The binder in this walk-through covered a patch of strands and neighbouring loops on a META domain-containing protein from Flavobacterium, a surface that mixed charged and polar side chains with a few hydrophobic ones. The binder was a nanobody of 116 residues, numbered here sequentially along the chain rather than by an antibody scheme. All structures were predicted, and every binding outcome was computed from their interfaces, not measured.

Target sequence: MKKLIVLFILVLISSCKSGKPAEPQFTKTGALDGNWVLEFVSGGDMQTLYPGNAPTLFVDLKQNRASGKNGCNNYSGPITVVGNRLNFSENMISTKMFCPGEGEKTYMNAIQKVNAFDIGTDGKLVLISGDIVVMRFVKN

Starting nanobody: QVQLVESGGGLVQPGGRLRLSCAASGFTSPLELVQWYRQSPGTERELVAAILPPFGLTDYGDSVKGRFTISRDNAKTTVYLEMNSLKPEDTATYYCSAIAGLKEYWGRGTQVTVSS

A model of the two together, with the target as the first chain:
Amino acid sequence: MKKLIVLFILVLISSCKSGKPAEPQFTKTGALDGNWVLEFVSGGDMQTLYPGNAPTLFVDLKQNRASGKNGCNNYSGPITVVGNRLNFSENMISTKMFCPGEGEKTYMNAIQKVNAFDIGTDGKLVLISGDIVVMRFVKN
Amino acid sequence: QVQLVESGGGLVQPGGRLRLSCAASGFTSPLELVQWYRQSPGTERELVAAILPPFGLTDYGDSVKGRFTISRDNAKTTVYLEMNSLKPEDTATYYCSAIAGLKEYWGRGTQVTVSS
């Protein structure tokens, strides 16, 4: 496509070594889909924030929605994903059970800061705000 | 017009079962969250169960966990509360609440009475 056309022109001009253009980001984007369990969040200690079950993230790329547990309540809402860019809607909805501690607030604040993701060679999902990893998940 | 209508309440003996329905009609936005609340006279309204219909995720209040089940019929846009092993303390008016299009909607309630 545009990158292939650009690389083709550069190869004709510069005789660059063979190299495939970057694949469309569909392989990393596709790997985002599915179920994840929180392992790290900026702003607190996991054992203190989540003494019970760790928060979860379910990504449904067919519907462009995310859901899961935020440490206590279930949450759900729209996401946008373009390449490695990821944004959670400002209007994420959650159930309203009473929840002591800072775990729910910390989780929901963290996802609102996210603007990118990456999946490392270890298969873990990192959610990124600017150039700072704010959350890390393991695949379930 | 937008409407949530609860049904299925009634009088039942302790240990009995009931199924409540919350029928949604007139909504132009998807239901994002559907909840069942209950309230007895002189008490605060208590959250009983919740479902996020797009994903089918559920939550329950401690007093009903293991006895009540919330579920959705995707074909009919109806949410159910299956109530098993009913106790006199489950006696209340049960209300359906939903969030759609960033707005919260409430039904008028259905009475459940558990008495021998």

In the starting model, the nanobody's CDR2 lay across the target's R65, S67, K69, N74, Y75 and T95. CDR1, CDR3 and the framework residue L47 met the target loop running from N91 to M97, and CDR1 also reached target R65. Each trial altered the running best, which at first was this starting design.

Trial 1 made two changes in CDR2, F55D and L57Q. By the model's reckoning, the variant was a weaker binder than the running best. The binder's F55 had rested against target R65 and S67, and its L57 against target N74. The variant could not be placed reliably, so its new contacts were unknown. Trading two hydrophobic side chains for polar ones may have cost buried surface, but their effects could not be separated.

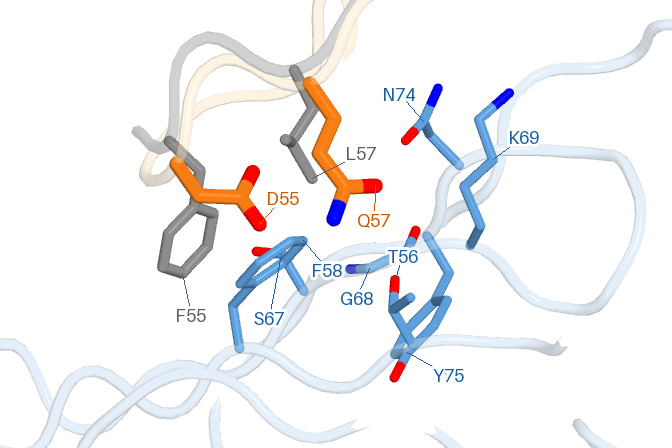
F55D and L57Q are laid onto the earlier design's pose near target F58, S67, K69 and N74, with old side chains in gray, new ones in orange and target residues in blue. Throughout, dashed lines are the polar contacts of just the one model drawn; only those that persist from model to model count as bonds in the text.

Trial 2 paired L52A in CDR2 with L102Q in CDR3. There was reason to expect that the pair made binding weaker. The binder's L52 had nestled against target N74 and Y75, and its L102 against target N91. Alanine removes most of leucine's bulk and glutamine replaces its oily tip with an amide, but with no dependable model of the complex, neither could be singled out.

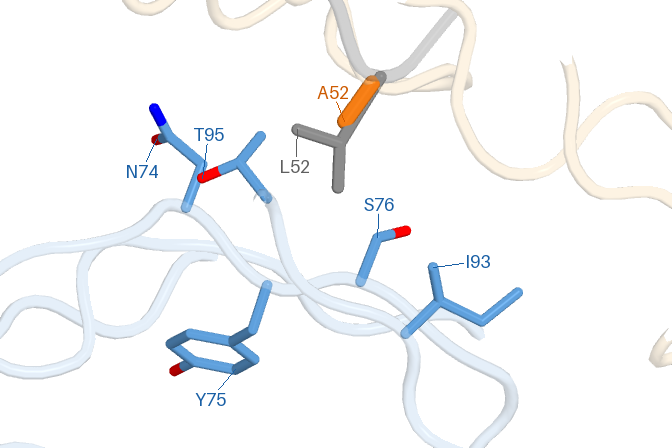
L52A is laid onto the earlier design's pose beside target N74, Y75, I93 and T95.

Trial 3 tried L52Y alone. In the modelling, it rendered the binder less sticky toward the target. Again the binding position was uncertain. Tyrosine is longer and more rigid than leucine, and its ring may not have fitted the space beside target N74 and Y75.

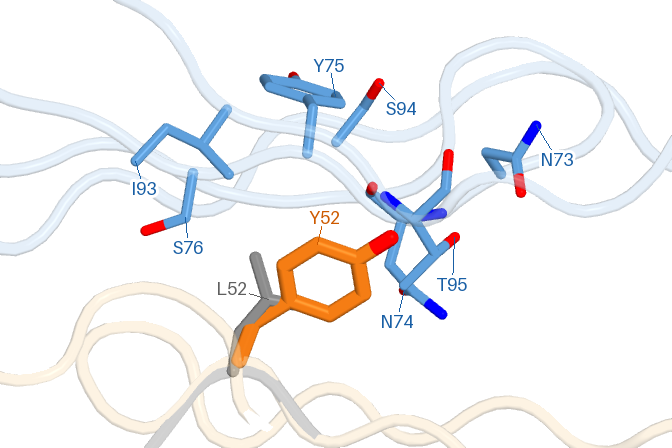
L52Y is laid onto the earlier design's pose among target N74, Y75, S76, I93 and T95.

Trial 4 combined E32Y in CDR1 with P54S in CDR2. The variant was predicted to bind more weakly than the running best. The binder's E32 had formed a salt bridge with target R65 and touched I93, while its P54 leaned on the same arginine. The changes removed both a negative charge and a rigid ring near that arginine, but no trustworthy complex emerged to show which mattered.

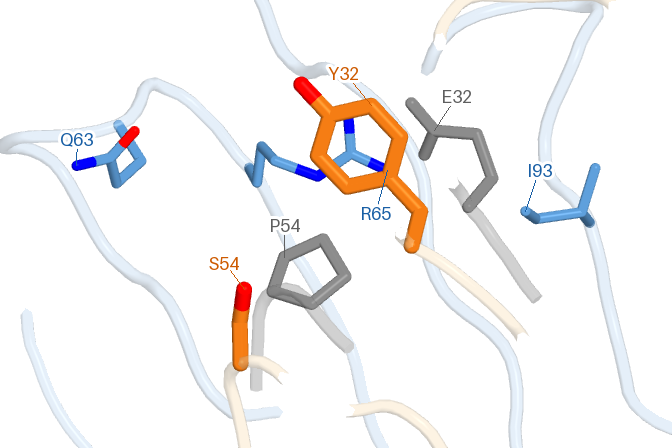
E32Y and P54S are shown with target Q63, R65 and I93.

Trial 5 introduced I99N in CDR3. Binding was expected to be about the same, and the change was not kept. The binder's isoleucine had sat against target I93, whereas asparagine only grazed I93 and K96. The salt bridge from binder E32 to target R65 also disappeared, which suggested that neither contact contributed much.

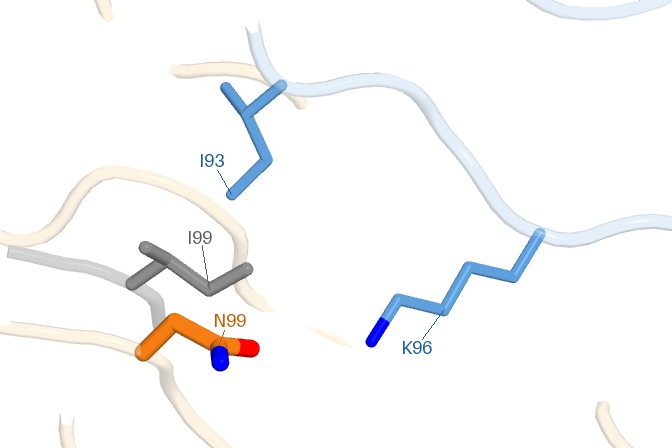
I99N is shown beside target I93 and K96.

Trial 6 made the CDR2 change F55Y. In the prediction, it made the binder far stickier, and the variant became the running best. Phenylalanine had lain against target R65 and S67. Tyrosine kept the S67 contact, reached target F58 and formed a hydrogen bond with target D60. The two side chains differ by a single hydroxyl, so the gain probably came from giving that carboxylate a donor while retaining an aromatic ring. It came even though binder E32 lost its salt bridge with target R65.

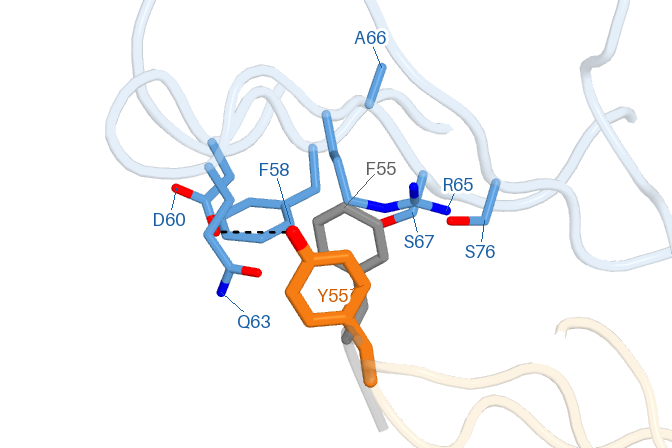
F55Y is shown with target F58, D60, R65 and S67.

Trial 7 tested L57Y, also in CDR2. By the model's reckoning, this was a far weaker binder than the running best. The binder's leucine had covered target N74, and the tyrosine variant found no convincing position on the target. The larger ring may have crowded N74, which also took hydrogen bonds from the binder's neighbouring T58 and D59.

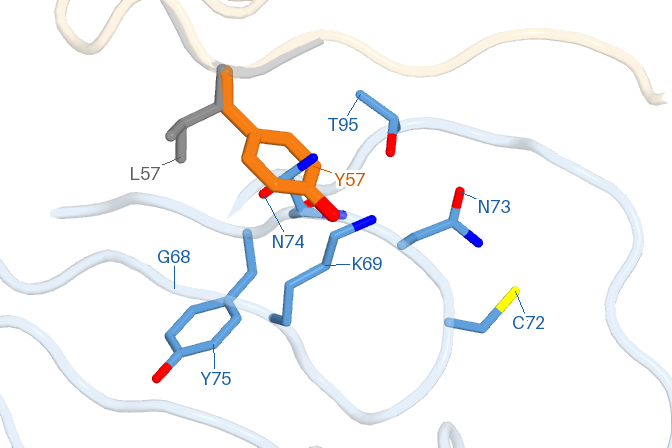
L57Y is laid onto the earlier design's pose near target K69, N73, N74 and Y75.

Trial 8 made the CDR2 change P53V. There was reason to expect stronger binding, and the change was carried forward alongside F55Y. The binder's proline had only brushed target R65 and S76, and valine made no lasting contact at all. Elsewhere, binder E32 regained its salt bridge with target R65, while binder P54 drew away from that arginine. These contacts did not clearly explain the gain. Proline restricts the backbone, so replacing it may have let the loop settle differently.

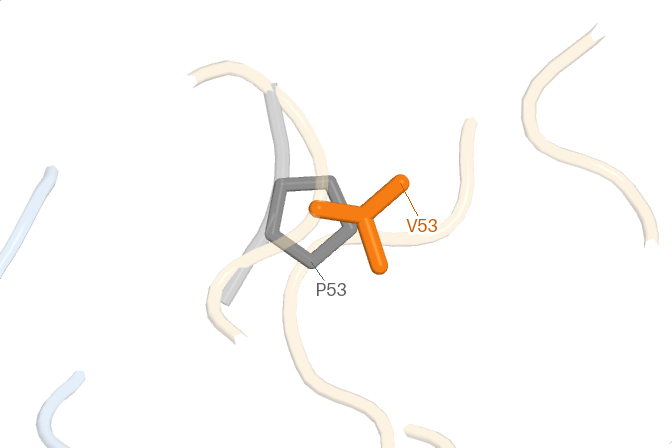
P53V is shown with no target residue close enough to be drawn.

Trial 9 tried L52V. In the modelling, it left the binder far less sticky. In the running best, the binder's L52 fitted against target N74, Y75, I93 and T95, bridging a strand and a loop. Valine, one carbon shorter, merely skimmed N74 and S76, and binder Q35 lost its contact with target K96. Together with the L52Y result, this suggested a space that needed leucine's reach and shape, with hydrophobicity alone being insufficient.

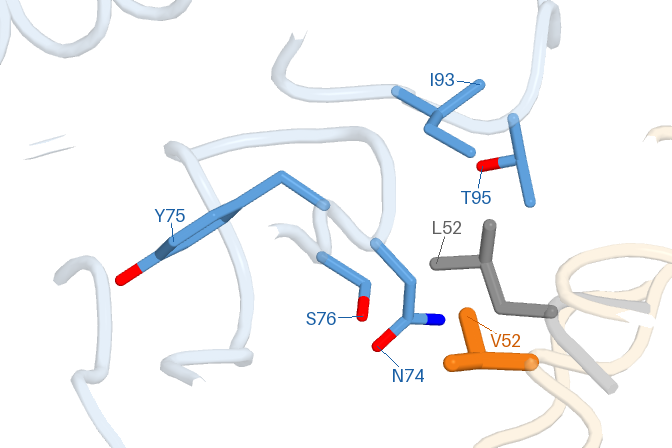
L52V is shown with target N74, Y75, S76, I93 and T95.

Trial 10 made the same substitution in CDR3, L102V. The variant was predicted to bind about as well as the running best and was not kept. The binder's leucine had touched target N91, while valine had no steady partner. That contact therefore seemed dispensable, which hinted that L52A had been the costlier change in trial 2, although glutamine at 102 was never tested alone.

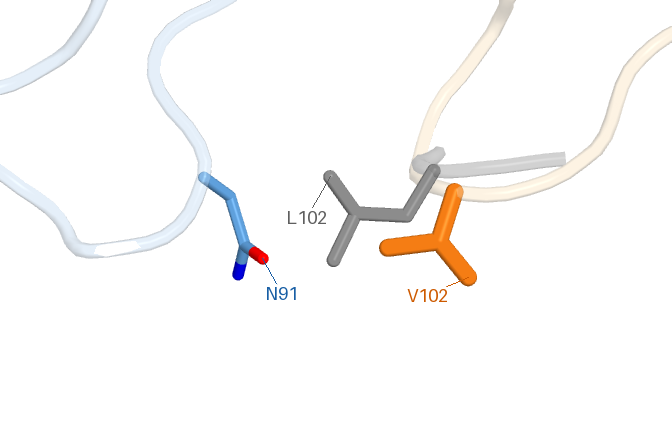
L102V is shown beside target N91.

Trial 11 introduced Y55W. Binding was expected to be far weaker. In the running best, the binder's tyrosine lay against target F58, R65 and S67 and donated its hydrogen bond to D60. The tryptophan variant could not be placed with any certainty. Tryptophan also has a donor, but it sits at a different position on a wider ring system, so it plausibly could not both fit this surface and reach the aspartate.

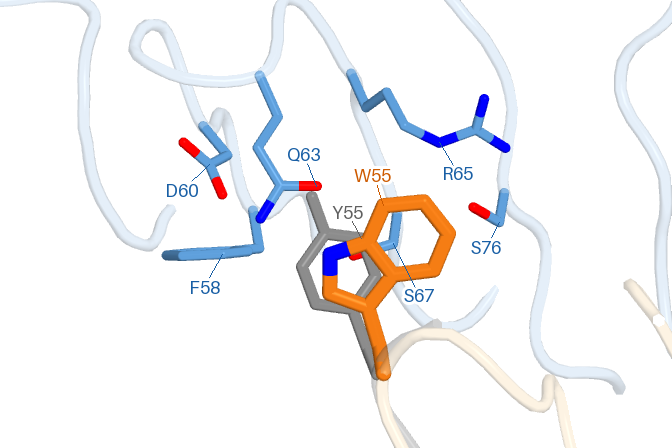
Y55W is shown with target F58, D60, R65 and S67.

Trial 12 combined L52F and D59E, both in CDR2. In the prediction, they rendered the binder far less sticky. The binder's D59 had formed a salt bridge with target K69, made hydrogen bonds to N74, including its backbone, and to T95, and rested against T95 and M97. Glutamate keeps the charge but carries it farther out, while phenylalanine puts a ring in the space that binder L52 had filled. Either could have disturbed the fit, and no reliable complex was available to distinguish them.

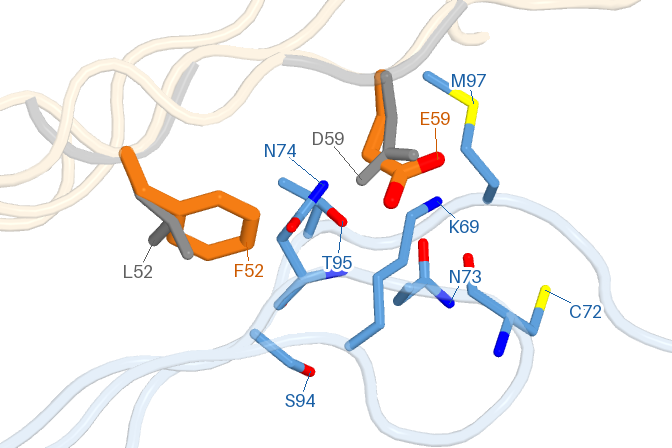
D59E and L52F are laid onto the earlier design's pose near target K69, N74, T95 and M97.

Trial 13 tried D59S alone. By the model's reckoning, the variant was a far weaker binder than the running best. The binder's serine still made hydrogen bonds to target N74 and T95 and still touched T95 and M97. Missing were the salt bridge to target K69 and the hydrogen bond to the N74 backbone. A small polar group thus preserved much of the arrangement, and the large drop pointed to the value of aspartate's charge and reach.

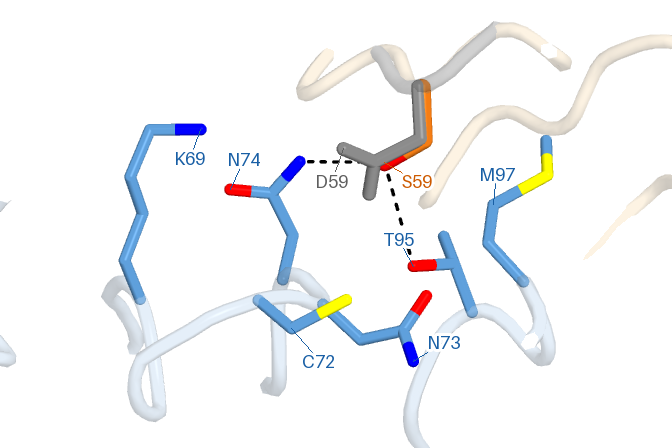
D59S is shown with target K69, N74, T95 and M97.

Trial 14 paired E32G in CDR1 with P54F in CDR2. There was reason to expect stronger binding, and both changes entered the running best. Glycine gave up the binder's salt bridge with target R65 and kept only a faint touch on I93. Phenylalanine lay against target Q63 and R65, where proline had only skimmed the arginine. Aromatic rings often sit well against arginine's flat guanidinium group, which offered a plausible explanation, but neither change was tested alone.

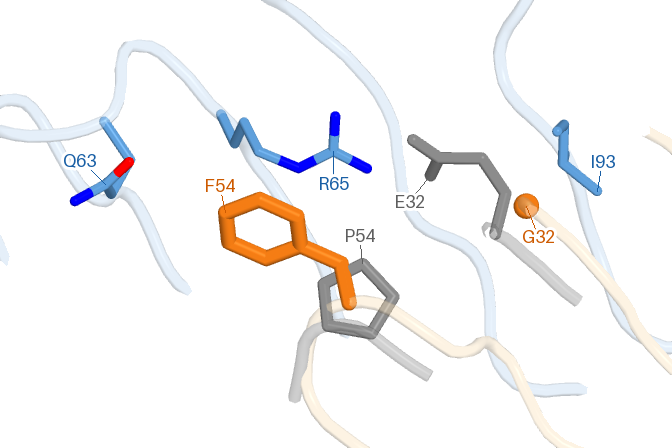
E32G and P54F are shown with target Q63, R65 and I93.

Trial 15 combined A50F and D59H in CDR2. In the modelling, the pair made the binder far less sticky, and no credible bound arrangement emerged. The binder's small A50 had sat against target T95, where a phenyl ring may have lacked room. Histidine at 59 removed the negative charge facing target K69. The D59S result suggested that this loss could be costly in itself, so the effect of A50F remained unresolved.

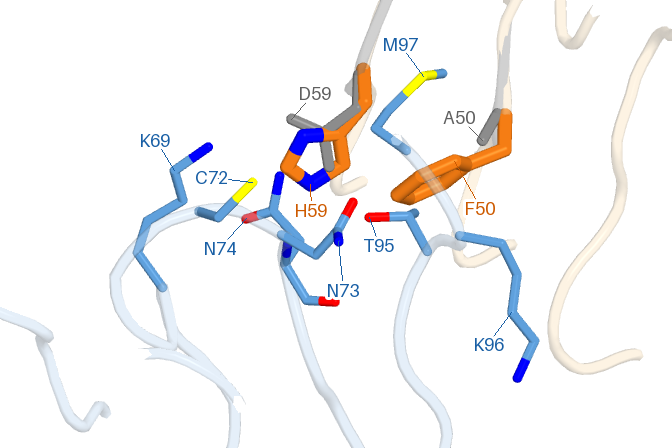
D59H and A50F are laid onto the earlier design's pose near target K69, N74, T95 and M97.

The best design overall was the one from trial 14, carrying E32G, P53V, P54F and F55Y. It was predicted to bind far better than the starting nanobody, and its interface was modelled with confidence.

Final nanobody: QVQLVESGGGLVQPGGRLRLSCAASGFTSPLGLVQWYRQSPGTERELVAAILVFYGLTDYGDSVKGRFTISRDNAKTTVYLEMNSLKPEDTATYYCSAIAGLKEYWGRGTQVTVSS

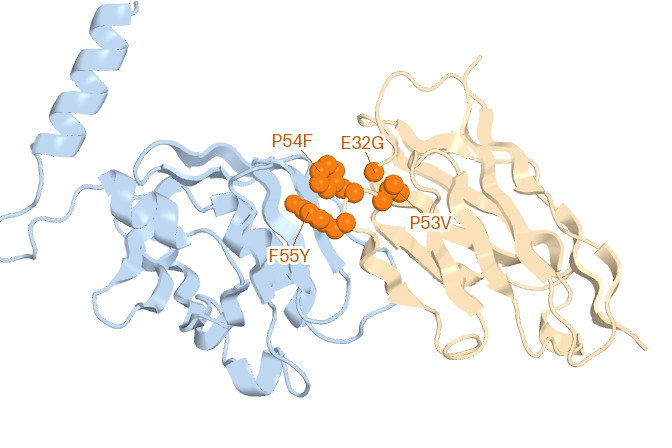
The whole final complex is shown with the target in pale blue, the binder in pale orange and the side chains that differ from the start as orange spheres.

Taken together, the predictions favored an interface carried by the binder's CDR2. They called for tyrosine at 55, with its ring against target F58, R65 and S67 and its hydroxyl at D60. They preferred leucine at 52, between target N74, Y75, I93 and T95, and aspartate at 59, pairing with target K69 and bonding to N74 and T95. Leucine at 57 and the backbone of binder T58 completed the hold on target N74. Valine was preferred to proline at 53, and phenylalanine at 54, against target Q63 and R65, was favored in company with glycine at 32.

The binder's L33, Q35, L47 and A50 lined the target loop from I93 to M97, though none was varied alone, while binder positions 99 and 102 each tolerated a substitution. The salt bridge from binder position 32 to target R65 appeared optional, unlike the one from 59 to K69. The predictions argued against shortening L52 or enlarging it to an aromatic ring, placing tyrosine at 57 or tryptophan at 55, and giving up the aspartate at 59.